Client: The target is a bacterial phosphoglycerate mutase family protein: MIHVYFIRHGQTQWNCERRLQGRTDIPLNEAGRQQISAYQLPSNLSSLRWFHSPLLRAQQTAELLCVDAQTEMALIEMSWGEWEGKTLQQLRSQDPCYFAKQEALGLDLKPQNAESPRLVAARVSTWVESLAIDNEEHYIGCVSHKGVIRAIYALATNWNMLGKAQHKMDYHCAQHFCFDRGRWSIVELNIPL

My starting nanobody, numbered sequentially along the chain, is: QVQLVESGGGLVQAGGSLRLSCTASGRTISDFNTAWFRQAPGKERDRVSAIYADDGWTWYHDSVKGRFTISRDNAKNTVYLQMNSLKPEDTAVYYCAAIGLTSPSSGYRKIYWGQGTQVTVSS

A model of the two together, with the target as the first chain:
Amino acid sequence: MIHVYFIRHGQTQWNCERRLQGRTDIPLNEAGRQQISAYQLPSNLSSLRWFHSPLLRAQQTAELLCVDAQTEMALIEMSWGEWEGKTLQQLRSQDPCYFAKQEALGLDLKPQNAESPRLVAARVSTWVESLAIDNEEHYIGCVSHKGVIRAIYALATNWNMLGKAQHKMDYHCAQHFCFDRGRWSIVELNIPL
Amino acid sequence: QVQLVESGGGLVQAGGSLRLSCTASGRTISDFNTAWFRQAPGKERDRVSAIYADDGWTWYHDSVKGRFTISRDNAKNTVYLQMNSLKPEDTAVYYCAAIGLTSPSSGYRKIYWGQGTQVTVSS
């Protein structure tokens, strides 16, 4: 059984511009640095073994959290492929039929040269499973992205990403999940930082 | 490996000033993001201020903003915390922390801690 605390990276300029980032390596902006620096991790979280996405915004976030952390490729954001750098408004206006078709796929949404949320959840699950050697409880921290956290949430709630999510996640908080025998479950959402 | 040694703590009356020093050895302090933390008795360790390696960006917790100043002297391999207008609630052990890669090509980021220096502010 592995307990996973997720923290989303701080704000970037592309968050302010509503642009899909994916694998594009945008750094934290000033507000993002302030956001993460204001967090005061309790000792039970700050003392964990931490991992972070290889993307710069996640690296910077881990540094600002002041935790021991190592790079983990499985935590990289969902690739948005050809949609990276565009806003949802631009995509909807450029090709509304294709955009609507993609939205209807939910967990299997996959623009050209992108990943689907299902593929994201699969690679994170495979990595977390590789950390489980025995039946003992293990606790880790992960600095990652909204696309990753939402994909894990979808698995934990049996949600196909169509319709309204059962819970509202606050991405200024930590999200606590558990992985046990190939299955994700929610332990506690929206832990204050 | 980097080693951090804090100094400059002590007893001071409210309204007074102290300057804390954090001197690094083994590696260059400018290769690390550096932060000051403090821990009052029975409380969690809280971040007070930070200075970034890359661009010298500084951050202050709201409780110390305008009273505390972090700075770095690369020639002395030292980070300072100038503490002015001290209050009894500033009483804590102050820790220096350096955050950076274990080597230039490493994927591991480590936080290195000093041993702490006591600051006591009497009313």

Consultant: The structures and binding effects here are predictions, presumably reasonable ones, but none is a measurement.

Client: What does the first trial, W57K, do?

Consultant: The binder's W57, in CDR2, lies against the target's helical E30, R33 and Q34 and hydrogen-bonds to E30. With lysine, predicted affinity falls sharply, and no reliable binding arrangement emerges. Lysine could in principle pair with E30, but it probably cannot replace the broad indole surface.

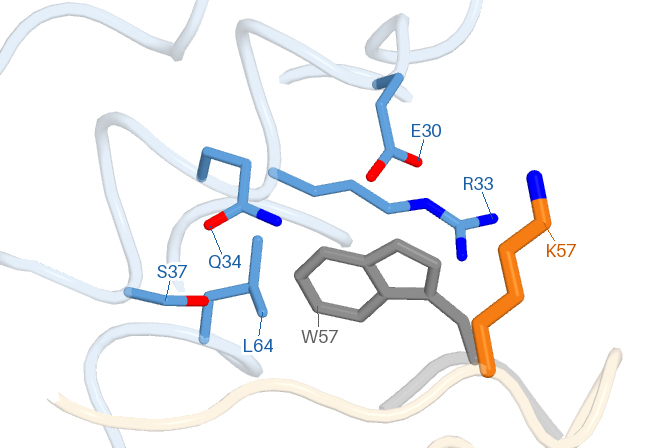
W57K overlaid on the starting pose near target E30, R33 and Q34, with the old side chain gray, the new one orange and target residues blue. These views use one predicted model apiece and draw its polar contacts as dashes; the text counts only contacts that most of the models share.

Client: And R109L/K110R, in CDR3?

Consultant: R109 forms a salt bridge with the target's E63, hydrogen-bonds to its H52, touches its Q59 and pairs backbones with its A69. K110 only grazes target D68. The ranking is essentially unchanged, so the starting sequence remains the working design. L109 keeps the backbone pairing and nestles against target A62, E63 and A69, perhaps offsetting the lost polar bonds. R110 stays peripheral. Elsewhere, binder Y52 gains contact with target R33, while W57 loses its hydrogen bond.

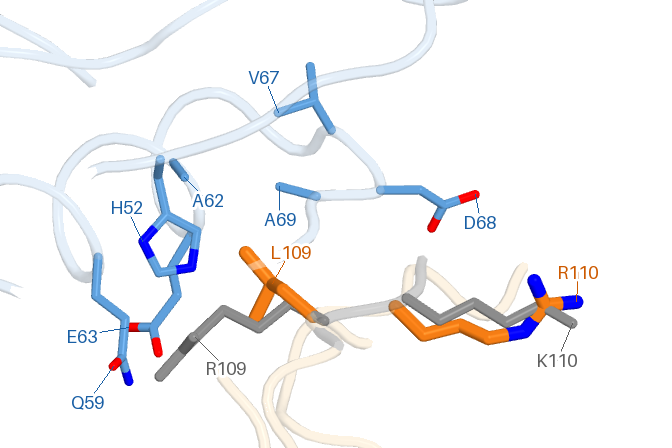
R109L/K110R beside target H52, E63, D68 and A69.

Client: What about W57Y/G107A?

Consultant: W57 covers the target's E30 to Q34 patch, while G107 in CDR3 skims target A69, Q70 and T71. This is a much poorer predicted binder, with no dependable placement. Tyrosine may fit the patch less well than tryptophan, though the alanine could also contribute.

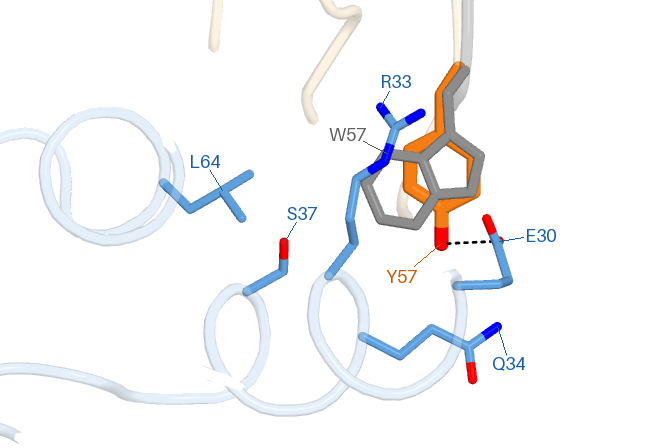
W57Y near target E30, R33 and Q34.

Client: How does Y52F/W59V fare?

Consultant: Both sit in CDR2. Y52 rests against target L64, and W59 hydrogen-bonds to target Q34 while covering S37 and A38. The variant ranks far lower, and its position on the target is uncertain. Losing a hydroxyl and a large ring together may loosen CDR2's hold, but neither replacement is isolated.

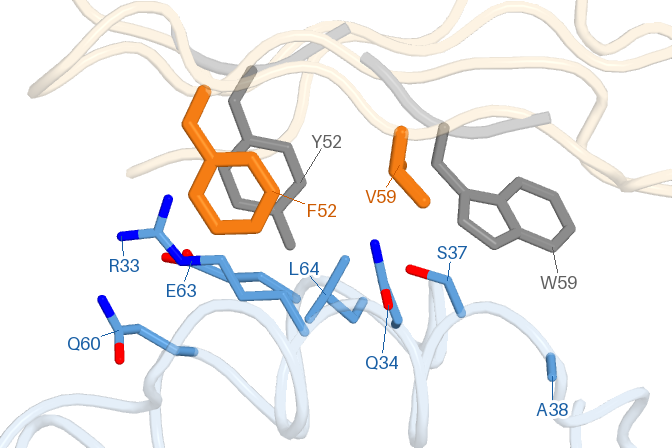
Y52F/W59V among target Q34, S37, A38 and L64.

Client: What happens with N33D/D55F?

Consultant: The binder's N33, in CDR1, only brushes target E63, and its D55, in CDR2, forms a salt bridge with target R33. The modelled interface deteriorates severely, leaving no trustworthy structure. Phenylalanine cannot make that bridge, and the new aspartate may repel E63. Either could be responsible.

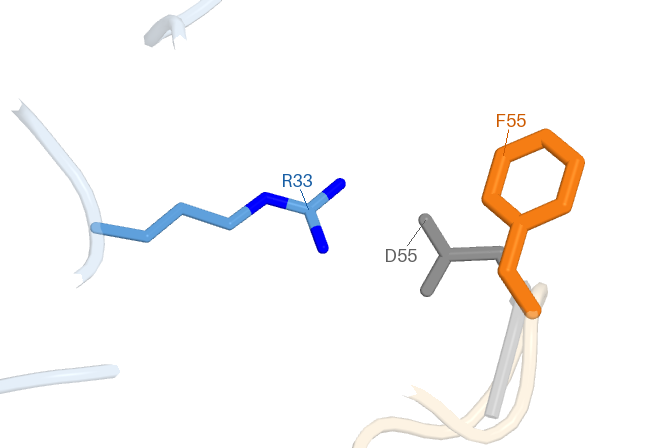
D55F overlaid on the starting pose beside target R33.

Client: And Y52G/I99L?

Consultant: Y52 leans on target L64, and I99, in CDR3, on target C66. Predicted affinity falls steeply, with no convincing complex. Glycine removes a side chain and may make CDR2 floppier, while leucine branches differently next to C66. Their effects cannot be separated.

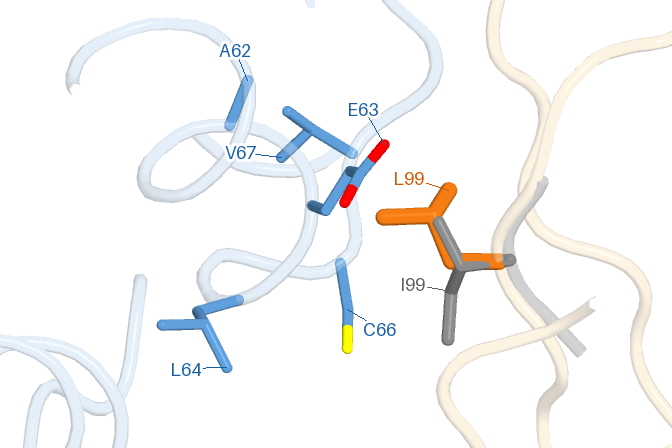
I99L near target E63, L64 and C66.

Client: What does W57H do?

Consultant: It replaces the indole that spans target E30, R33 and Q34. The design ranks far lower and finds no settled orientation. Histidine can donate a hydrogen bond too, but is smaller and more polar. Taken with the lysine and tyrosine variants, this suggests the patch needs tryptophan's large, flat surface.

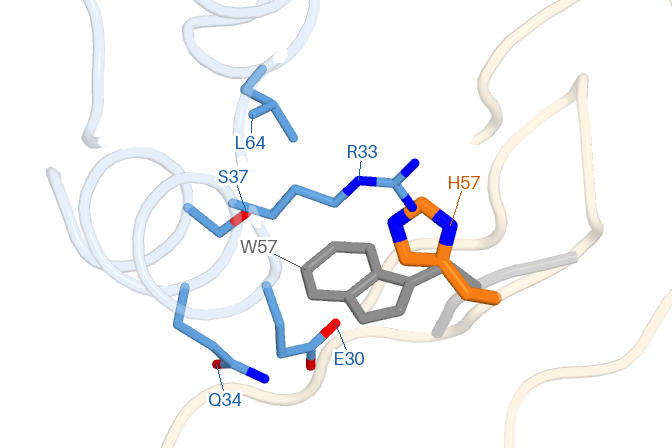
W57H overlaid on the starting pose near target E30, R33 and Q34.

Client: How about D55R/R109L?

Consultant: Both original residues make salt bridges, D55 with target R33 and R109 with target E63. The result is a far poorer predicted binder that cannot be placed reliably. R109L is tolerated alongside K110R, so suspicion falls on putting a positive charge opposite R33, although losing both bridges together may also matter.

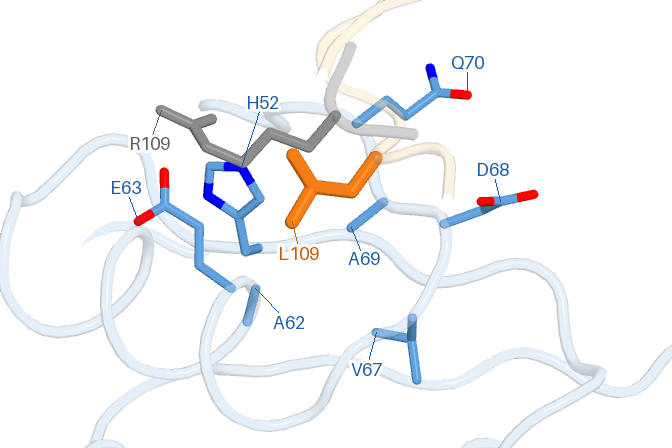
R109L overlaid on the starting pose near target H52, E63 and A69.

Client: What comes of D55L/I111G?

Consultant: D55 pairs with target R33. I111, in CDR3, touches target C66 and hydrogen-bonds through its backbone to D68. The modelled interface deteriorates greatly, and no clear pose remains. Glycine may loosen CDR3 as leucine removes the charge pair. Every replacement of D55 so far ranks far lower, which hints that its charge matters, but each comes with a second change.

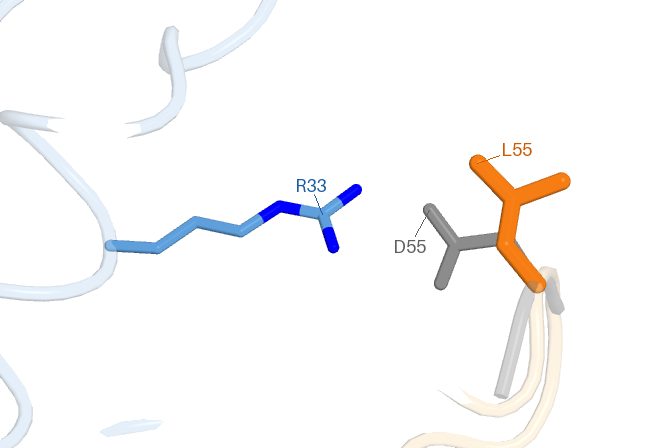
D55L overlaid on the starting pose beside target R33.

Client: And I99V/G107N?

Consultant: I99 sits against target C66, and G107 has only glancing contact with target A69 to T71. Predicted affinity rises, and this becomes the working design. V99 still touches C66, and N107 makes a backbone-to-backbone hydrogen bond with T71. Binder Y108 also reaches target D68, while framework R47 loses contact with C66. CDR3 may now lie better along the target's strand, though neither replacement can take the credit alone.

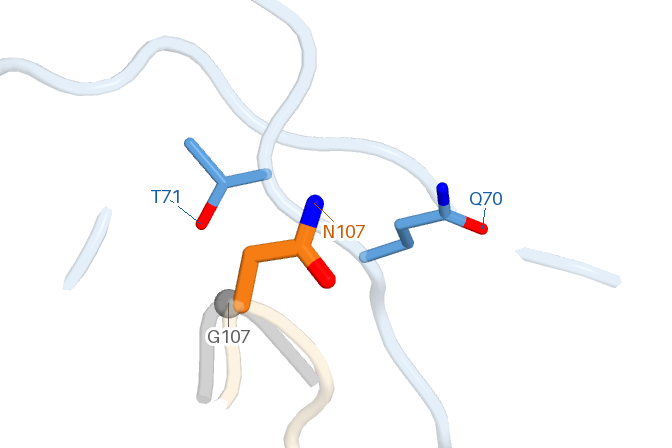
G107N beside target Q70 and T71.

Client: What does N33H do on that background?

Consultant: The binder's N33 is at the very edge of contact with target E63. Histidine makes a better predicted binder and joins the working design. Its ring settles against target L64, probably filling space that asparagine leaves open beside this hydrophobic side chain.

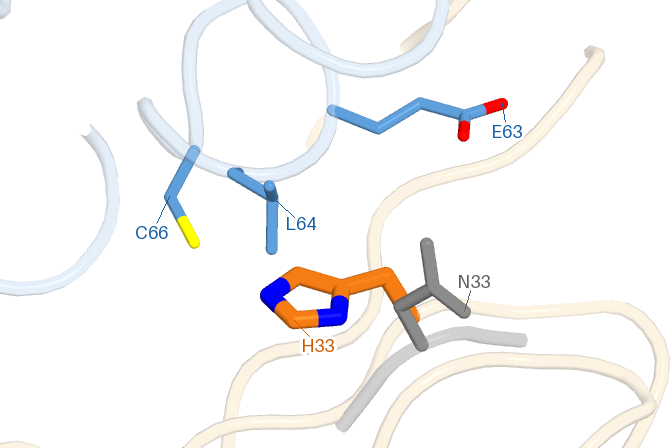
N33H near target E63, L64 and C66.

Client: What about R109L by itself?

Consultant: In the working design, R109 hydrogen-bonds to the target's H52 and Q59, bridges to E63 and pairs backbones with A69. Predicted affinity falls sharply, with no credible docking. Those polar bonds appear important here, yet the same leucine is tolerated with K110R in the starting sequence. Its cost seems to depend on the other residues present, and the contacts do not explain how.

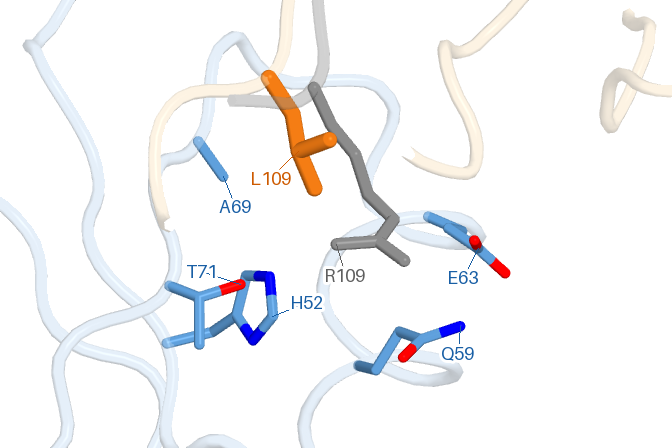
R109L overlaid on the working design's pose near target H52, Q59 and E63.

Client: How does H33N/Y108E compare?

Consultant: Binder H33 rests on target L64, and Y108, in CDR3, lies along target D68, A69 and Q70. This variant ranks lower. N33 returns to grazing E63, and E108 only skims A69 and Q70. Undoing the histidine may be explanation enough. Trading an aromatic ring for a negative charge near D68 could add to the loss.

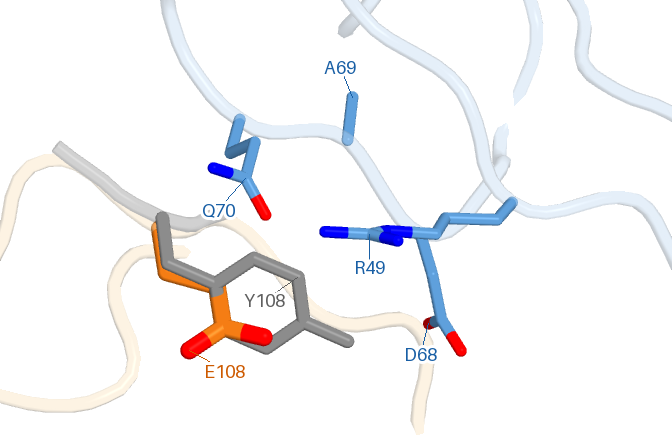
Y108E near target D68, A69 and Q70.

Client: And W59S?

Consultant: Binder W59 now covers target S37 and A38, without its earlier hydrogen bond to Q34. Predicted affinity holds about level, and the working design keeps tryptophan. Serine hardly reaches S37, but W57 picks up contact there, perhaps compensating, while R47 loses its hydrogen bond to the backbone of target L64. A large ring at binder position 59 therefore looks dispensable in this background.

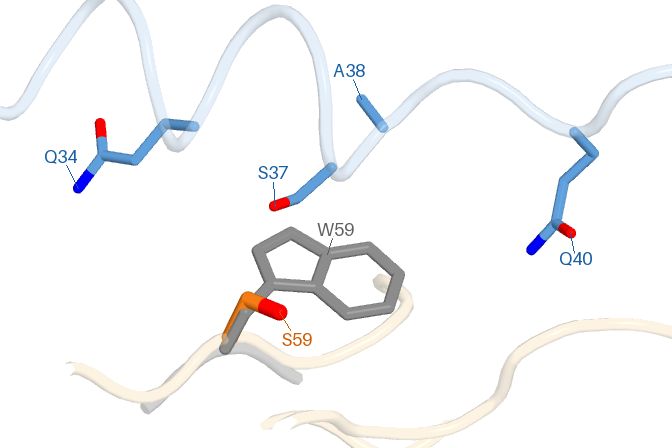
W59S near target Q34, S37 and A38.

Client: What does Y52V/I111T do?

Consultant: Binder Y52 touches target L64 and now hydrogen-bonds to E63. I111 contacts target C66, with its backbone bonded to D68. The modelled interface improves, and both replacements enter the working design. T111 keeps those contacts and adds hydrogen bonds to the backbone of C66 and V67, while V52 only brushes target R33 and L64. Threonine's branched shape and hydroxyl plausibly suit this loop, although the pair is not separated. Tyrosine at binder position 52 is evidently not essential here.

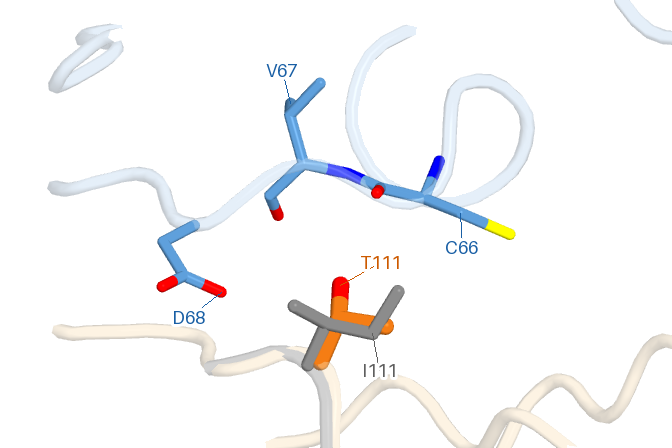
I111T beside target C66, V67 and D68.

Client: Which design is best overall?

Consultant: The one carrying N33H/Y52V/I99V/G107N/I111T, which ranks far higher than the start and has a confidently modelled interface: QVQLVESGGGLVQAGGSLRLSCTASGRTISDFHTAWFRQAPGKERDRVSAIVADDGWTWYHDSVKGRFTISRDNAKNTVYLQMNSLKPEDTAVYYCAAVGLTSPSSNYRKTYWGQGTQVTVSS

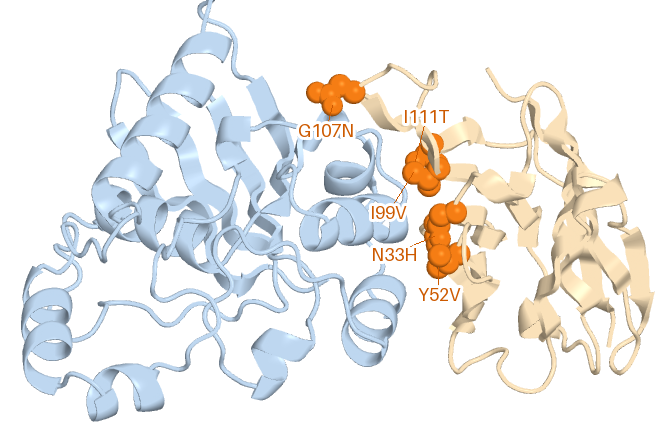
The whole final complex, with the target pale blue, the binder pale orange and side chains that differ from the start as orange spheres.

Client: So what does this target want from a binder?

Consultant: Against the target's E30 to Q34 helix, the predictions favor tryptophan at binder position 57 and probably aspartate at 55, facing R33. Around target E63 and L64, they favor arginine at binder 109 for its salt bridge and hydrogen bonds, and histidine at binder 33 for its contact with L64.

Along target C66 to T71, they favor compact branched residues and backbone hydrogen bonding, supplied by binder V99, N107 and T111, with Y108 lying alongside. Each of those three replacements has support only as part of a pair. The binder's framework also contributes: F37 meets target C66, E44 bonds to S43, D46 touches Q40, and R47 bonds to the target's backbone. No trial varies these.

Binder positions 52 and 59 can accept smaller residues in some backgrounds. The predictions argue against replacing W57, removing the negative charge at 55 or assuming leucine can stand in for R109, and more tentatively against glycine at 52 or 111 and a negative charge at 33 or 108.